# Nanobody changes against a thiamine-binding protein domain-containing protein

The target was a thiamine-binding protein domain-containing protein: MAIMEISVIPLGTGSTSLGRYVADIEKYLSEKNIPHKLTDMGTIIEGDVEELLKIAREVHEIPFKAGAKRVYTAIKIDDRRDKEVHLGDKVEHVKKHLNEAFT

The starting nanobody, numbered sequentially rather than by an antibody scheme: EVQLLESGGGLVQPGGSLRLSCAASGFTLRFYDMYWVRQAPGKGPEWVSTISGRDGNTYYADSVKGRFTISRDNSKNTLYLQMNSLRAEDTAVYYCAKFFFLSGEIYGVYRGQGTLVTVSS

Predicted complex (target, then binder):
């Protein structure tokens, strides 16, 4: 499993409001039952790398379907496969931060 | 929409057993690391157990090792916690959870409402 942070920024729309494009992307992810978390920097999605890249392509296309002529998309993928103990590191992090994370 | 629904809690005597269930909807549970967390009355939350999404490796808190078993049924999209040899200190509300990590930091969590387990004579 990997984590993707994706930001899709339509350019040259003549509008300062990006809210509609963000809402369209949010709707796509929700309708596809894709676990995600919207942030100020973009959207965080967890999944298989192949699936994440497929989602990235689909999400990139959404503003074009809505009339945008240029889209800048930033993608960050964290895919760590170097240790089976990696889940153990995540578990330790959860243990240390559980109070703040679980509220 | 993602939902996690815990069930199976109840009143049980010391030495008894319970099996907790966590029905997941809105995502395919087996692909993700899943956690059991418990919170005793008046205390902060405590990690109990984790199952890895891809390889199925399991992890347990020292306080529950040998007594609790985390498992899943992929056909039912459901996570389980088998709790044996229960003790009074296991009394808590039990939650299943999925954490979101970004660059090694916790960024969010999905969790259910919890199910109460009371271990008392």
């Amino acid at each position: 499993m990997a984590i993707m942070e994706i930001s899709v920024i339509p350019l040259g729309t003549g509008s300062t409001s990006l809210g509609r494009y963000v809402a369209d992307i949010e709707k796509y992810l929700s309708e596809k039952n894709i676990p995600h978390k919207l942030t100020d920097m973009g959207t965080i999605i967890e999944g298989d790398v192949e699936e994440l890249l497929k989602i990235a392509r689909e999400v990139h296309e959404i503003p074009f379907k809505a009339g945008a002529k240029r889209v800048y998309t930033a993608i960050k993928i964290d895919d760590r496969r170097d240790k089976e103990v990696h889940l153990g590191d995540k578990v330790e992090h959860v243990k240390k931060h559980l109070n703040e994370a679980f509220t | 929409e993602v939902q996690l629904l815990e069930s199976g809690g109840g009143l049980v005597q010391p030495g008894g057993s319970l099996r907790l269930s966590c029905a997941a909807s809105g995502f395919t549970l087996r692909f993700y690391d899943m956690y059991w967390v418990r919170q005793a009355p008046g205390k902060g939350p405590e990690w109990v157990s984790t199952i890895s999404g891809r390889d199925g490796n399991t992890y347990y808190a020292d306080s529950v090792k040998g007594r609790f078993t985390i498992s899943r049924d992929n056909s039912k999209n459901t996570l389980y916690l088998q709790m044996n040899s229960l003790r009074a200190e296991d009394t808590a509300v039990y939650y299943c959870a999925k954490f979101f990590f970004l660059s090694g930091e916790i960024y969010g969590v999905y969790r259910g409402q919890g199910t109460l387990v009371t271990v008392s004579s």

All structures and binding outcomes here are computational predictions, and none was measured.

## Round 1: Leu102Lys, Ser103Arg and Gly104Thr

These changes put positive charge and a threonine into the binder's CDR3. The starting design had no reliable placement on the target, so the old residues' contacts were unknown. The modelled interface stayed about the same. The variant could not be placed reliably either, and the starting design remained the parent sequence.

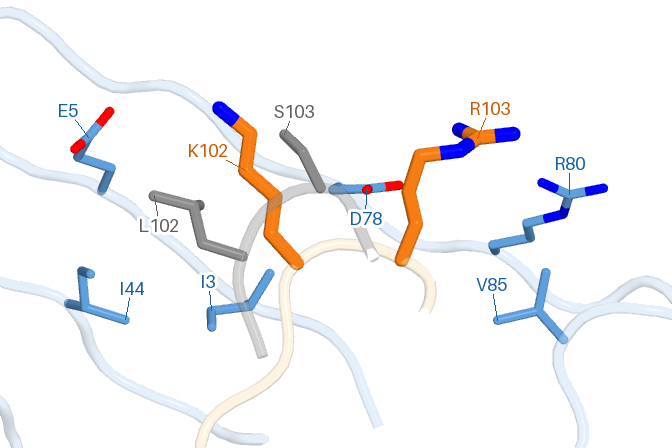
Leu102Lys and Ser103Arg, with old side chains in gray, new ones in orange, and target residues including Ile3, Glu5 and Ile44 in blue. Here and below, any dashes link polar atoms that lie close in one sampled model; the discussion ignores those that don't recur across predictions.

## Round 2: Phe100His

Histidine replaced CDR3 Phe100, whose contacts were likewise unknown. The modelled interface improved greatly, and this variant became the parent sequence. The binder now had a defined position, with His100 lying against target Pro35 and hydrogen bonding to the backbone of target Glu46. Histidine probably suited this spot because it combines a flat ring with polar nitrogens, which phenylalanine lacks.

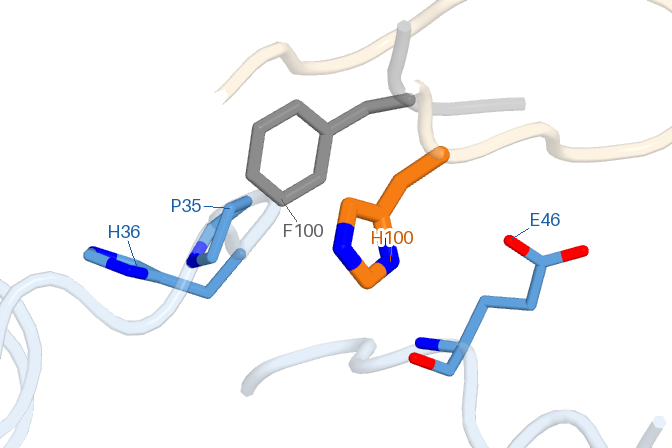
Phe100His with target Pro35, His36 and Glu46.

## Round 3: Leu102Tyr

CDR3 Leu102, which rested on the target strand residues Ile3 and Ile44, became tyrosine. This made little difference to the modelled interface, and the change was not kept. Tyrosine retained both contacts and also reached target Lys37, suggesting that either side chain covered this patch adequately.

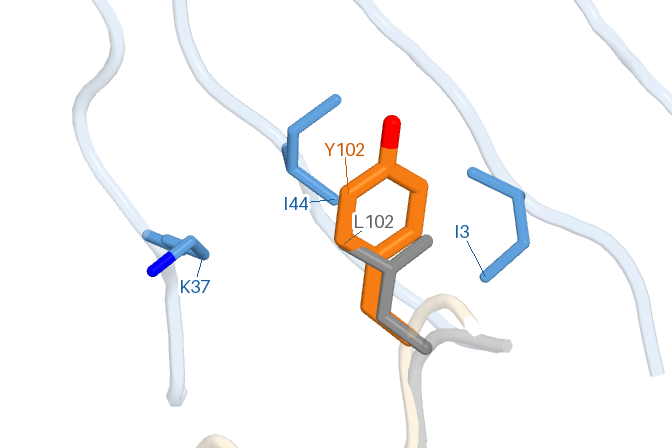
Leu102Tyr with target Ile3, Lys37 and Ile44.

## Round 4: Arg30Ser

Arg30 in CDR1 had no consistent contact with the target when it was changed to serine. The modelled interface held level, so the parent sequence stood. Serine found no partner either, which probably explains why losing length and charge mattered so little.

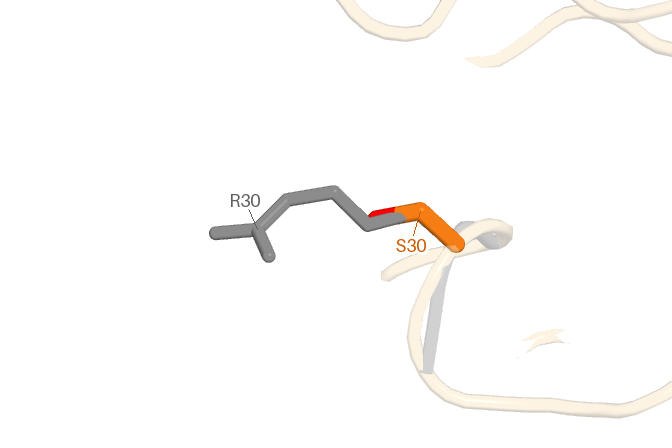
Arg30Ser, with no target residue near enough to draw.

## Round 5: Asp33Pro, His100Val and Ile106Tyr

Before these changes, CDR1 Asp33 touched target Leu87, His100 engaged target Pro35 and Glu46, and CDR3 Ile106 lay along the target's helical His93, Val94 and Ala101. The modelled interface deteriorated, and all three were dropped.

Pro33 had no stable contact, Val100 kept Pro35 but lost the hydrogen bond, and Tyr106 shifted to target His97 and Glu100. Although some contacts appeared elsewhere, binder Val2 released target Lys32 and Asn33. The lost hydrogen bonds may have hurt, but no single change could be blamed.

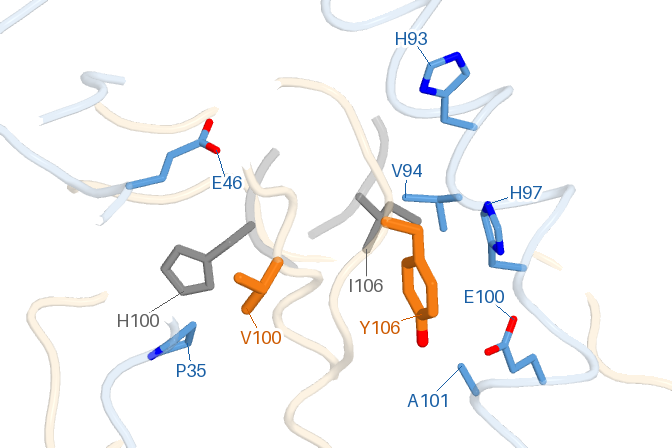
Ile106Tyr and His100Val with target residues including Pro35, Glu46, His93 and His97.

## Round 6: Phe101Asn

Asparagine replaced CDR3 Phe101, which leaned on target Lys90 and hydrogen bonded to target Glu46 through its own backbone. A large deterioration of the modelled interface followed, so phenylalanine stayed. The variant could no longer be positioned with confidence. Since asparagine offers the same backbone groups, the likely loss was the ring, through its packing or its support of the loop's shape.

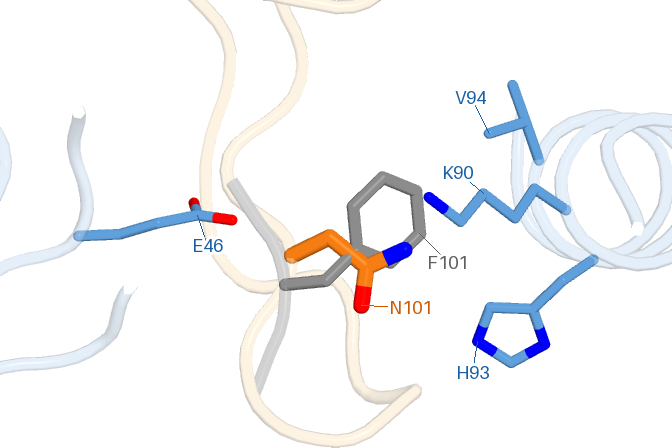
Phe101Asn with target Glu46, Lys90, His93 and Val94.

## Round 7: Tyr110Ile

At the end of CDR3, Tyr110 touched and hydrogen bonded to the target loop residue Asn33. With isoleucine in its place, the modelled interface improved, and the change joined the parent sequence. Ile110 gave up the hydrogen bond but contacted both Asn33 and Pro35. Binder Tyr35 and Val109 also reached target Val91 and Ala101, respectively. A compact nonpolar side chain may have let the surfaces settle closer together.

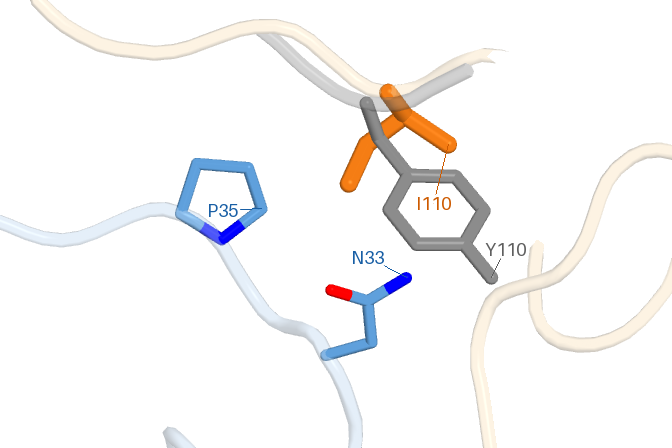
Tyr110Ile with target Asn33 and Pro35.

## Round 8: Tyr59Leu

CDR2 Tyr59, which sat against the target's helical Leu87, became leucine. The modelled interface was essentially unchanged, and the parent sequence kept tyrosine. Leu59 touched target Leu87 and Val91, binder Ser52 reached Leu87, and binder Asp33 formed a salt bridge with target Lys90. These added contacts brought no clear benefit.

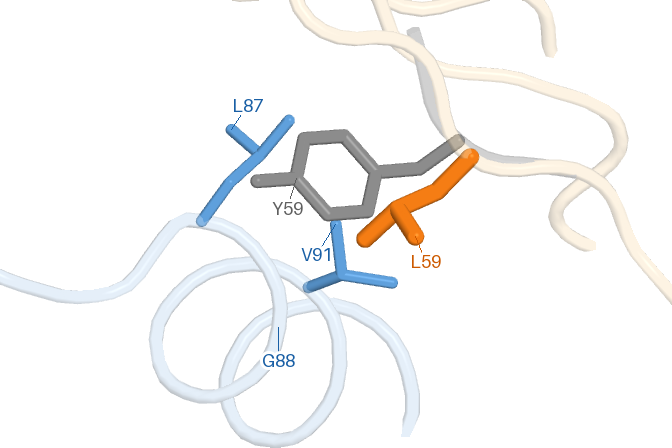
Tyr59Leu with target Leu87, Gly88 and Val91.

## Round 9: Tyr32Thr

CDR1 Tyr32 nestled against target Met1, Gly47 and Glu51, hydrogen bonding to Glu51 and the backbone of target Asp48. When it became threonine, the modelled interface deteriorated, and the change was discarded. Thr32 only grazed Met1, and binder Phe31 lost contact with Glu51. Threonine also carries a hydroxyl, but was probably too short to deliver it to the same partners.

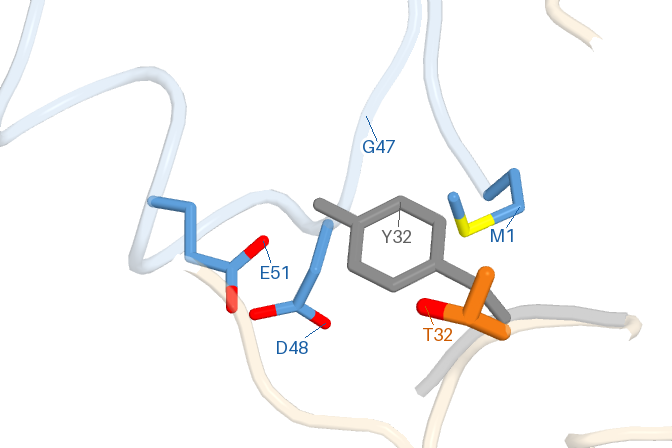
Tyr32Thr with target Met1, Gly47, Asp48 and Glu51.

## Round 10: Tyr59Leu, Leu102Tyr and Ser103Glu

In the parent sequence, Tyr59 touched target Leu87, Leu102 now touched target Ile3, Lys37 and Ile44, and Ser103 had no regular partner. With all three changed, the modelled interface improved, giving a new parent sequence.

Leu59 added target Val91, again accompanied by binder Asp33 pairing with Lys90 and binder Ser52 meeting Leu87. Tyr102 kept leucine's partners, while Glu103 made no lasting contact. The first two changes had each been neutral alone, and Ser103Glu was not tested separately, so the gain could have come from the glutamate indirectly or from the combination.

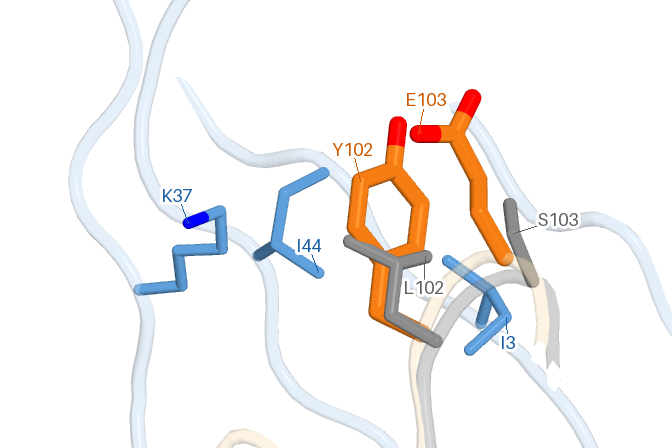
Leu102Tyr and Ser103Glu with target Ile3, Lys37 and Ile44.

## Round 11: Tyr32Phe

This change removed only the hydroxyl of binder Tyr32, which still hydrogen bonded to target Glu51 and the Asp48 backbone. The modelled interface deteriorated, so tyrosine was retained. Phe32 stayed against target Met1 and Gly47 but made neither bond. Binder Arg54 also lost its salt bridge to Asp48, and binder His100 its bond to Glu46. Together with the threonine result, this suggested that the site needed both tyrosine's reach and its hydroxyl.

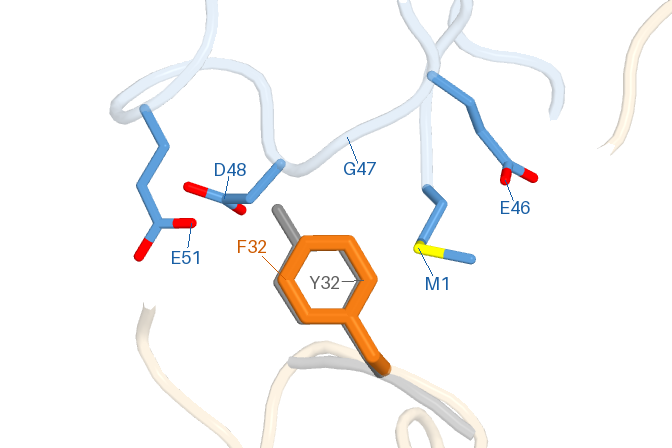
Tyr32Phe with target Met1, Glu46, Gly47, Asp48 and Glu51.

## Round 12: Phe31His

Histidine replaced CDR1 Phe31, which lay against target Asp48 and Glu51. The modelled interface neither improved nor deteriorated appreciably, and Phe31 stayed. His31 touched Asp48 and hydrogen bonded to Glu51, while binder Arg54 came close to the similarly charged target Arg81. That repulsion may have offset the new bond, or either ring may simply have fitted.

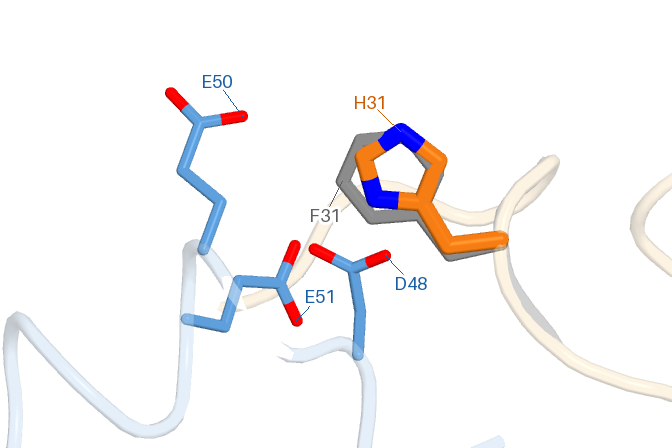
Phe31His with target Asp48, Glu50 and Glu51.

## Round 13: Tyr107Glu

CDR3 Tyr107 spanned target Pro35, His36, Lys37 and Glu46, hydrogen bonding to the backbones of Pro35 and Glu46. On changing it to glutamate, the modelled interface deteriorated sharply, and the variant was dropped. Glu107 held no stable contact, binder His100 lost its bond to Glu46, and binder Asp33 left Leu87. Glutamate probably failed by removing a broad ring while bringing negative charge near target Glu46.

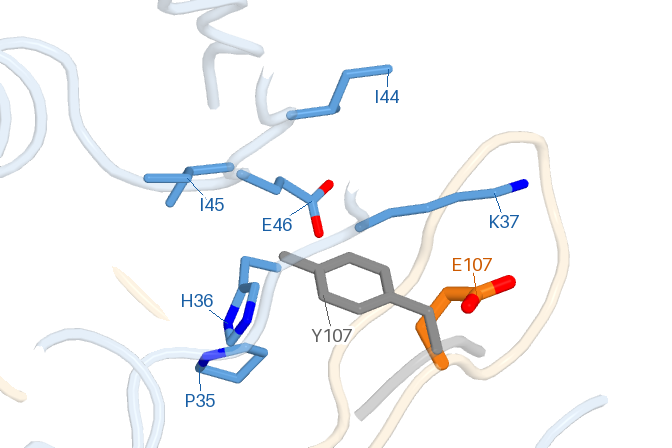
Tyr107Glu with target residues including Pro35, His36, Lys37 and Glu46.

## Round 14: Thr28Gly

CDR1 Thr28, whose side chain and backbone both hydrogen bonded to target Glu51, became glycine. Little changed in the quality of the modelled interface, so the parent sequence stood. Gly28 kept the backbone bond, suggesting that the side-chain bond was dispensable. Elsewhere, binder Glu105 gained a hydrogen bond to target His93, and binder Arg54 lost its salt bridge.

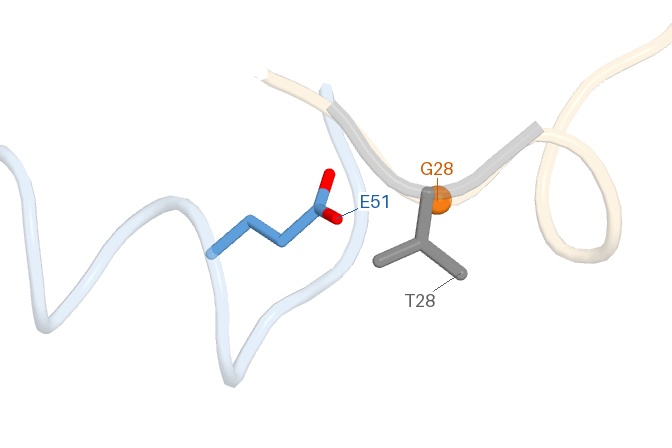
Thr28Gly with target Glu51.

## Round 15: Phe27Lys, Phe101Tyr and Tyr107His

Before these changes, CDR1 Phe27 just brushed target Glu51, Phe101 engaged target Glu46 and His93, and Tyr107 bridged target Pro35, His36, Lys37 and Glu46. The modelled interface deteriorated severely, and none was kept. No reliable placement remained from which to read contacts. Losing Tyr107 was a plausible cause given round 13, but the other changes could also have contributed.

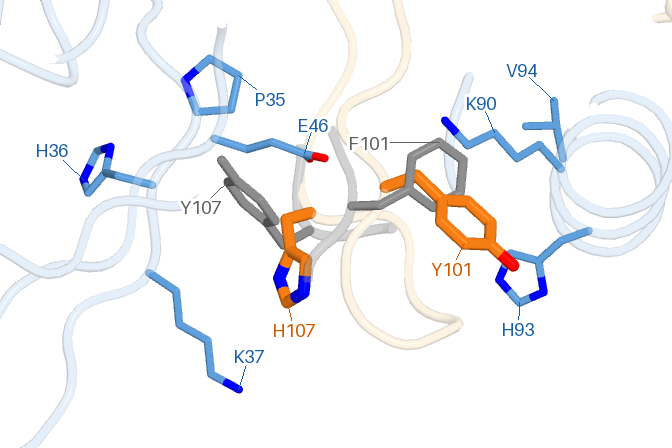
Tyr107His and Phe101Tyr with target residues including Pro35, Lys37, Glu46 and His93.

## Round 16: Arg30Ser

Binder Arg30, still without a regular target partner, was changed to serine in the updated parent sequence. Again the modelled interface remained comparable, and arginine stayed. Ser30 made no consistent contact. The salt bridge between binder Arg54 and target Asp48 disappeared, suggesting, as in round 14, that it contributed little.

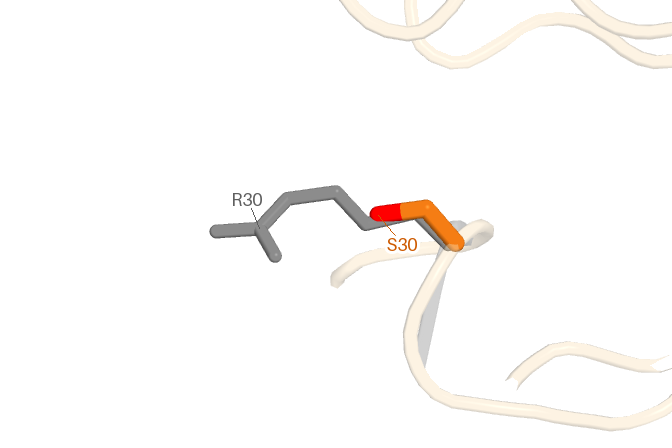
Arg30Ser, with no target residue within drawing distance.

## Round 17: Tyr102Val

Valine replaced binder Tyr102, which covered target Ile3, Lys37 and Ile44. The modelled interface deteriorated, leaving the parent sequence as it was. Val102 kept both isoleucines but missed Lys37, while binder His100 gained a hydrogen bond to target Glu46. Leucine had matched tyrosine in round 3 without touching Lys37, so valine's smaller size or branching near the backbone seemed a likelier cause than that contact alone.

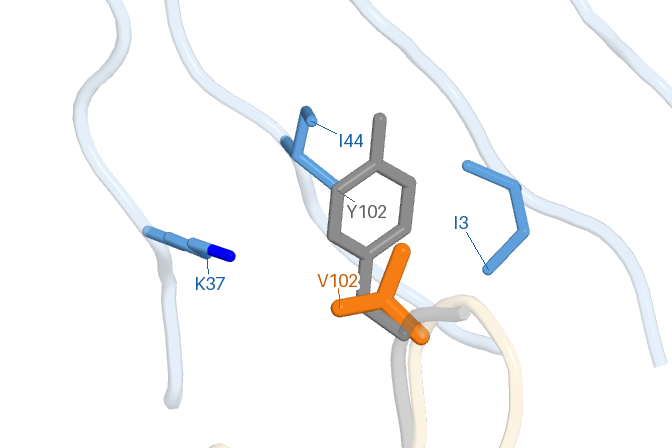
Tyr102Val with target Ile3, Lys37 and Ile44.

## Round 18: Phe31Arg, Tyr32Phe and His100Gln

These changes affected binder Phe31 and Tyr32, both engaged with target Asp48 and Glu51, and His100, which met target Pro35 and Glu46. The result was a large deterioration of the modelled interface, and the set was discarded.

Arg31 formed a salt bridge with Asp48, and Gln100 reproduced histidine's contacts, but Phe32 lacked tyrosine's hydrogen bonds. Binder Arg54 lost Asp48, and binder Ile110 lost Asn33. Tyr32Phe had cost less alone, so the accompanying changes probably added to the damage.

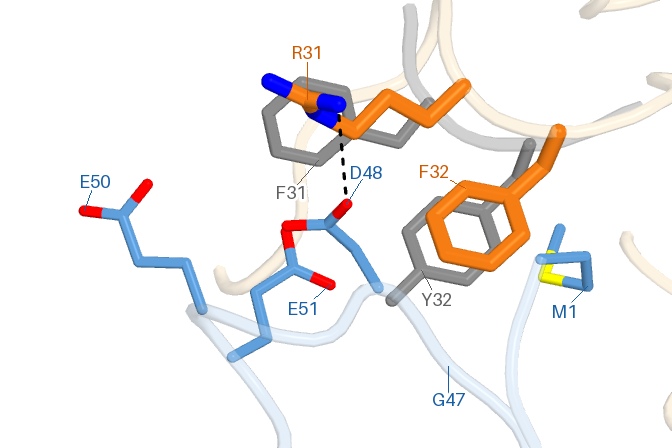
Tyr32Phe and Phe31Arg with target Met1, Gly47, Asp48, Glu50 and Glu51.

## Round 19: Asp33Pro

Binder Asp33, which touched target Leu87 and paired with target Lys90, became proline. The modelled interface came out about level, and the change was not adopted. Pro33 only skimmed target Met1 and Leu87. The salt bridge therefore appeared expendable, perhaps because such pairs often barely repay the cost of displacing water.

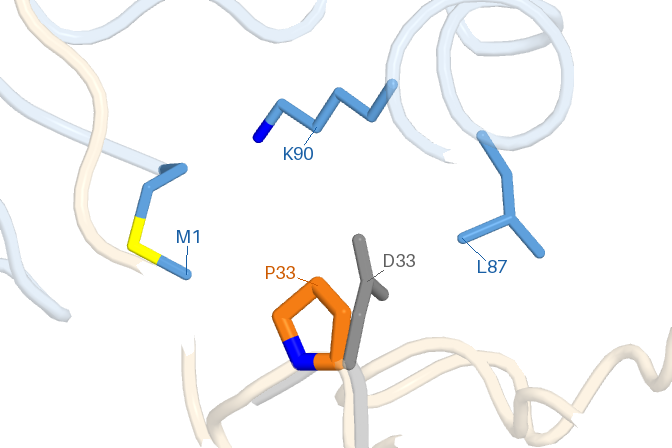
Asp33Pro with target Met1, Leu87 and Lys90.

## The resulting design and what the predictions favored

The best design came from round 10 and carried Tyr59Leu, Phe100His, Leu102Tyr, Ser103Glu and Tyr110Ile. Its modelled interface was confidently predicted and greatly improved over the start.

Its sequence was: EVQLLESGGGLVQPGGSLRLSCAASGFTLRFYDMYWVRQAPGKGPEWVSTISGRDGNTLYADSVKGRFTISRDNSKNTLYLQMNSLRAEDTAVYYCAKFHFYEGEIYGVIRGQGTLVTVSS

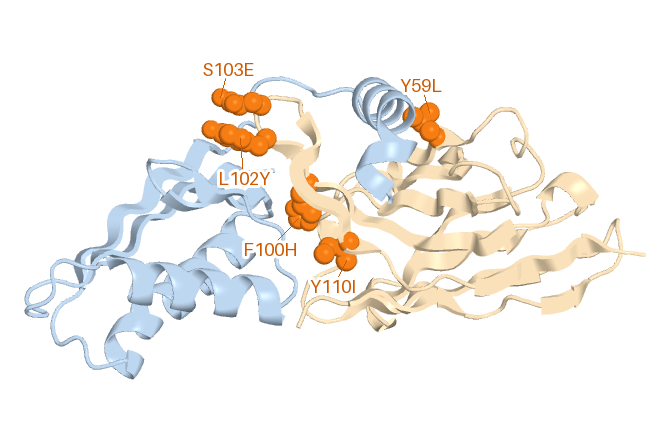
The whole final complex, with the target in pale blue, the binder in pale orange, and side chains that differ from the start as orange spheres.

The predictions favored rings that both packed against the target and hydrogen bonded to its backbone: binder His100 and Tyr107 around target Pro35 and Glu46, and binder Tyr32 beside target Asp48 and Glu51. They also favored phenylalanine at binder position 101, a large side chain such as tyrosine or leucine at 102, and compact, nonpolar isoleucine at 110. Leu59 and Glu103 were supported only as part of a combination.

The target's helical face, from Val91 to Phe102, was covered by largely hydrophobic binder residues, including Tyr35, Val37, Pro45, Trp47 and Phe99, although these were never varied. Binder positions 28, 30, 31 and 33 tolerated the single changes tried, and salt bridges were a poor guide to improvement. The predictions argued against removing the hydroxyl or ring at 32, putting asparagine at 101, shrinking 102 to valine, or placing an acid at 107.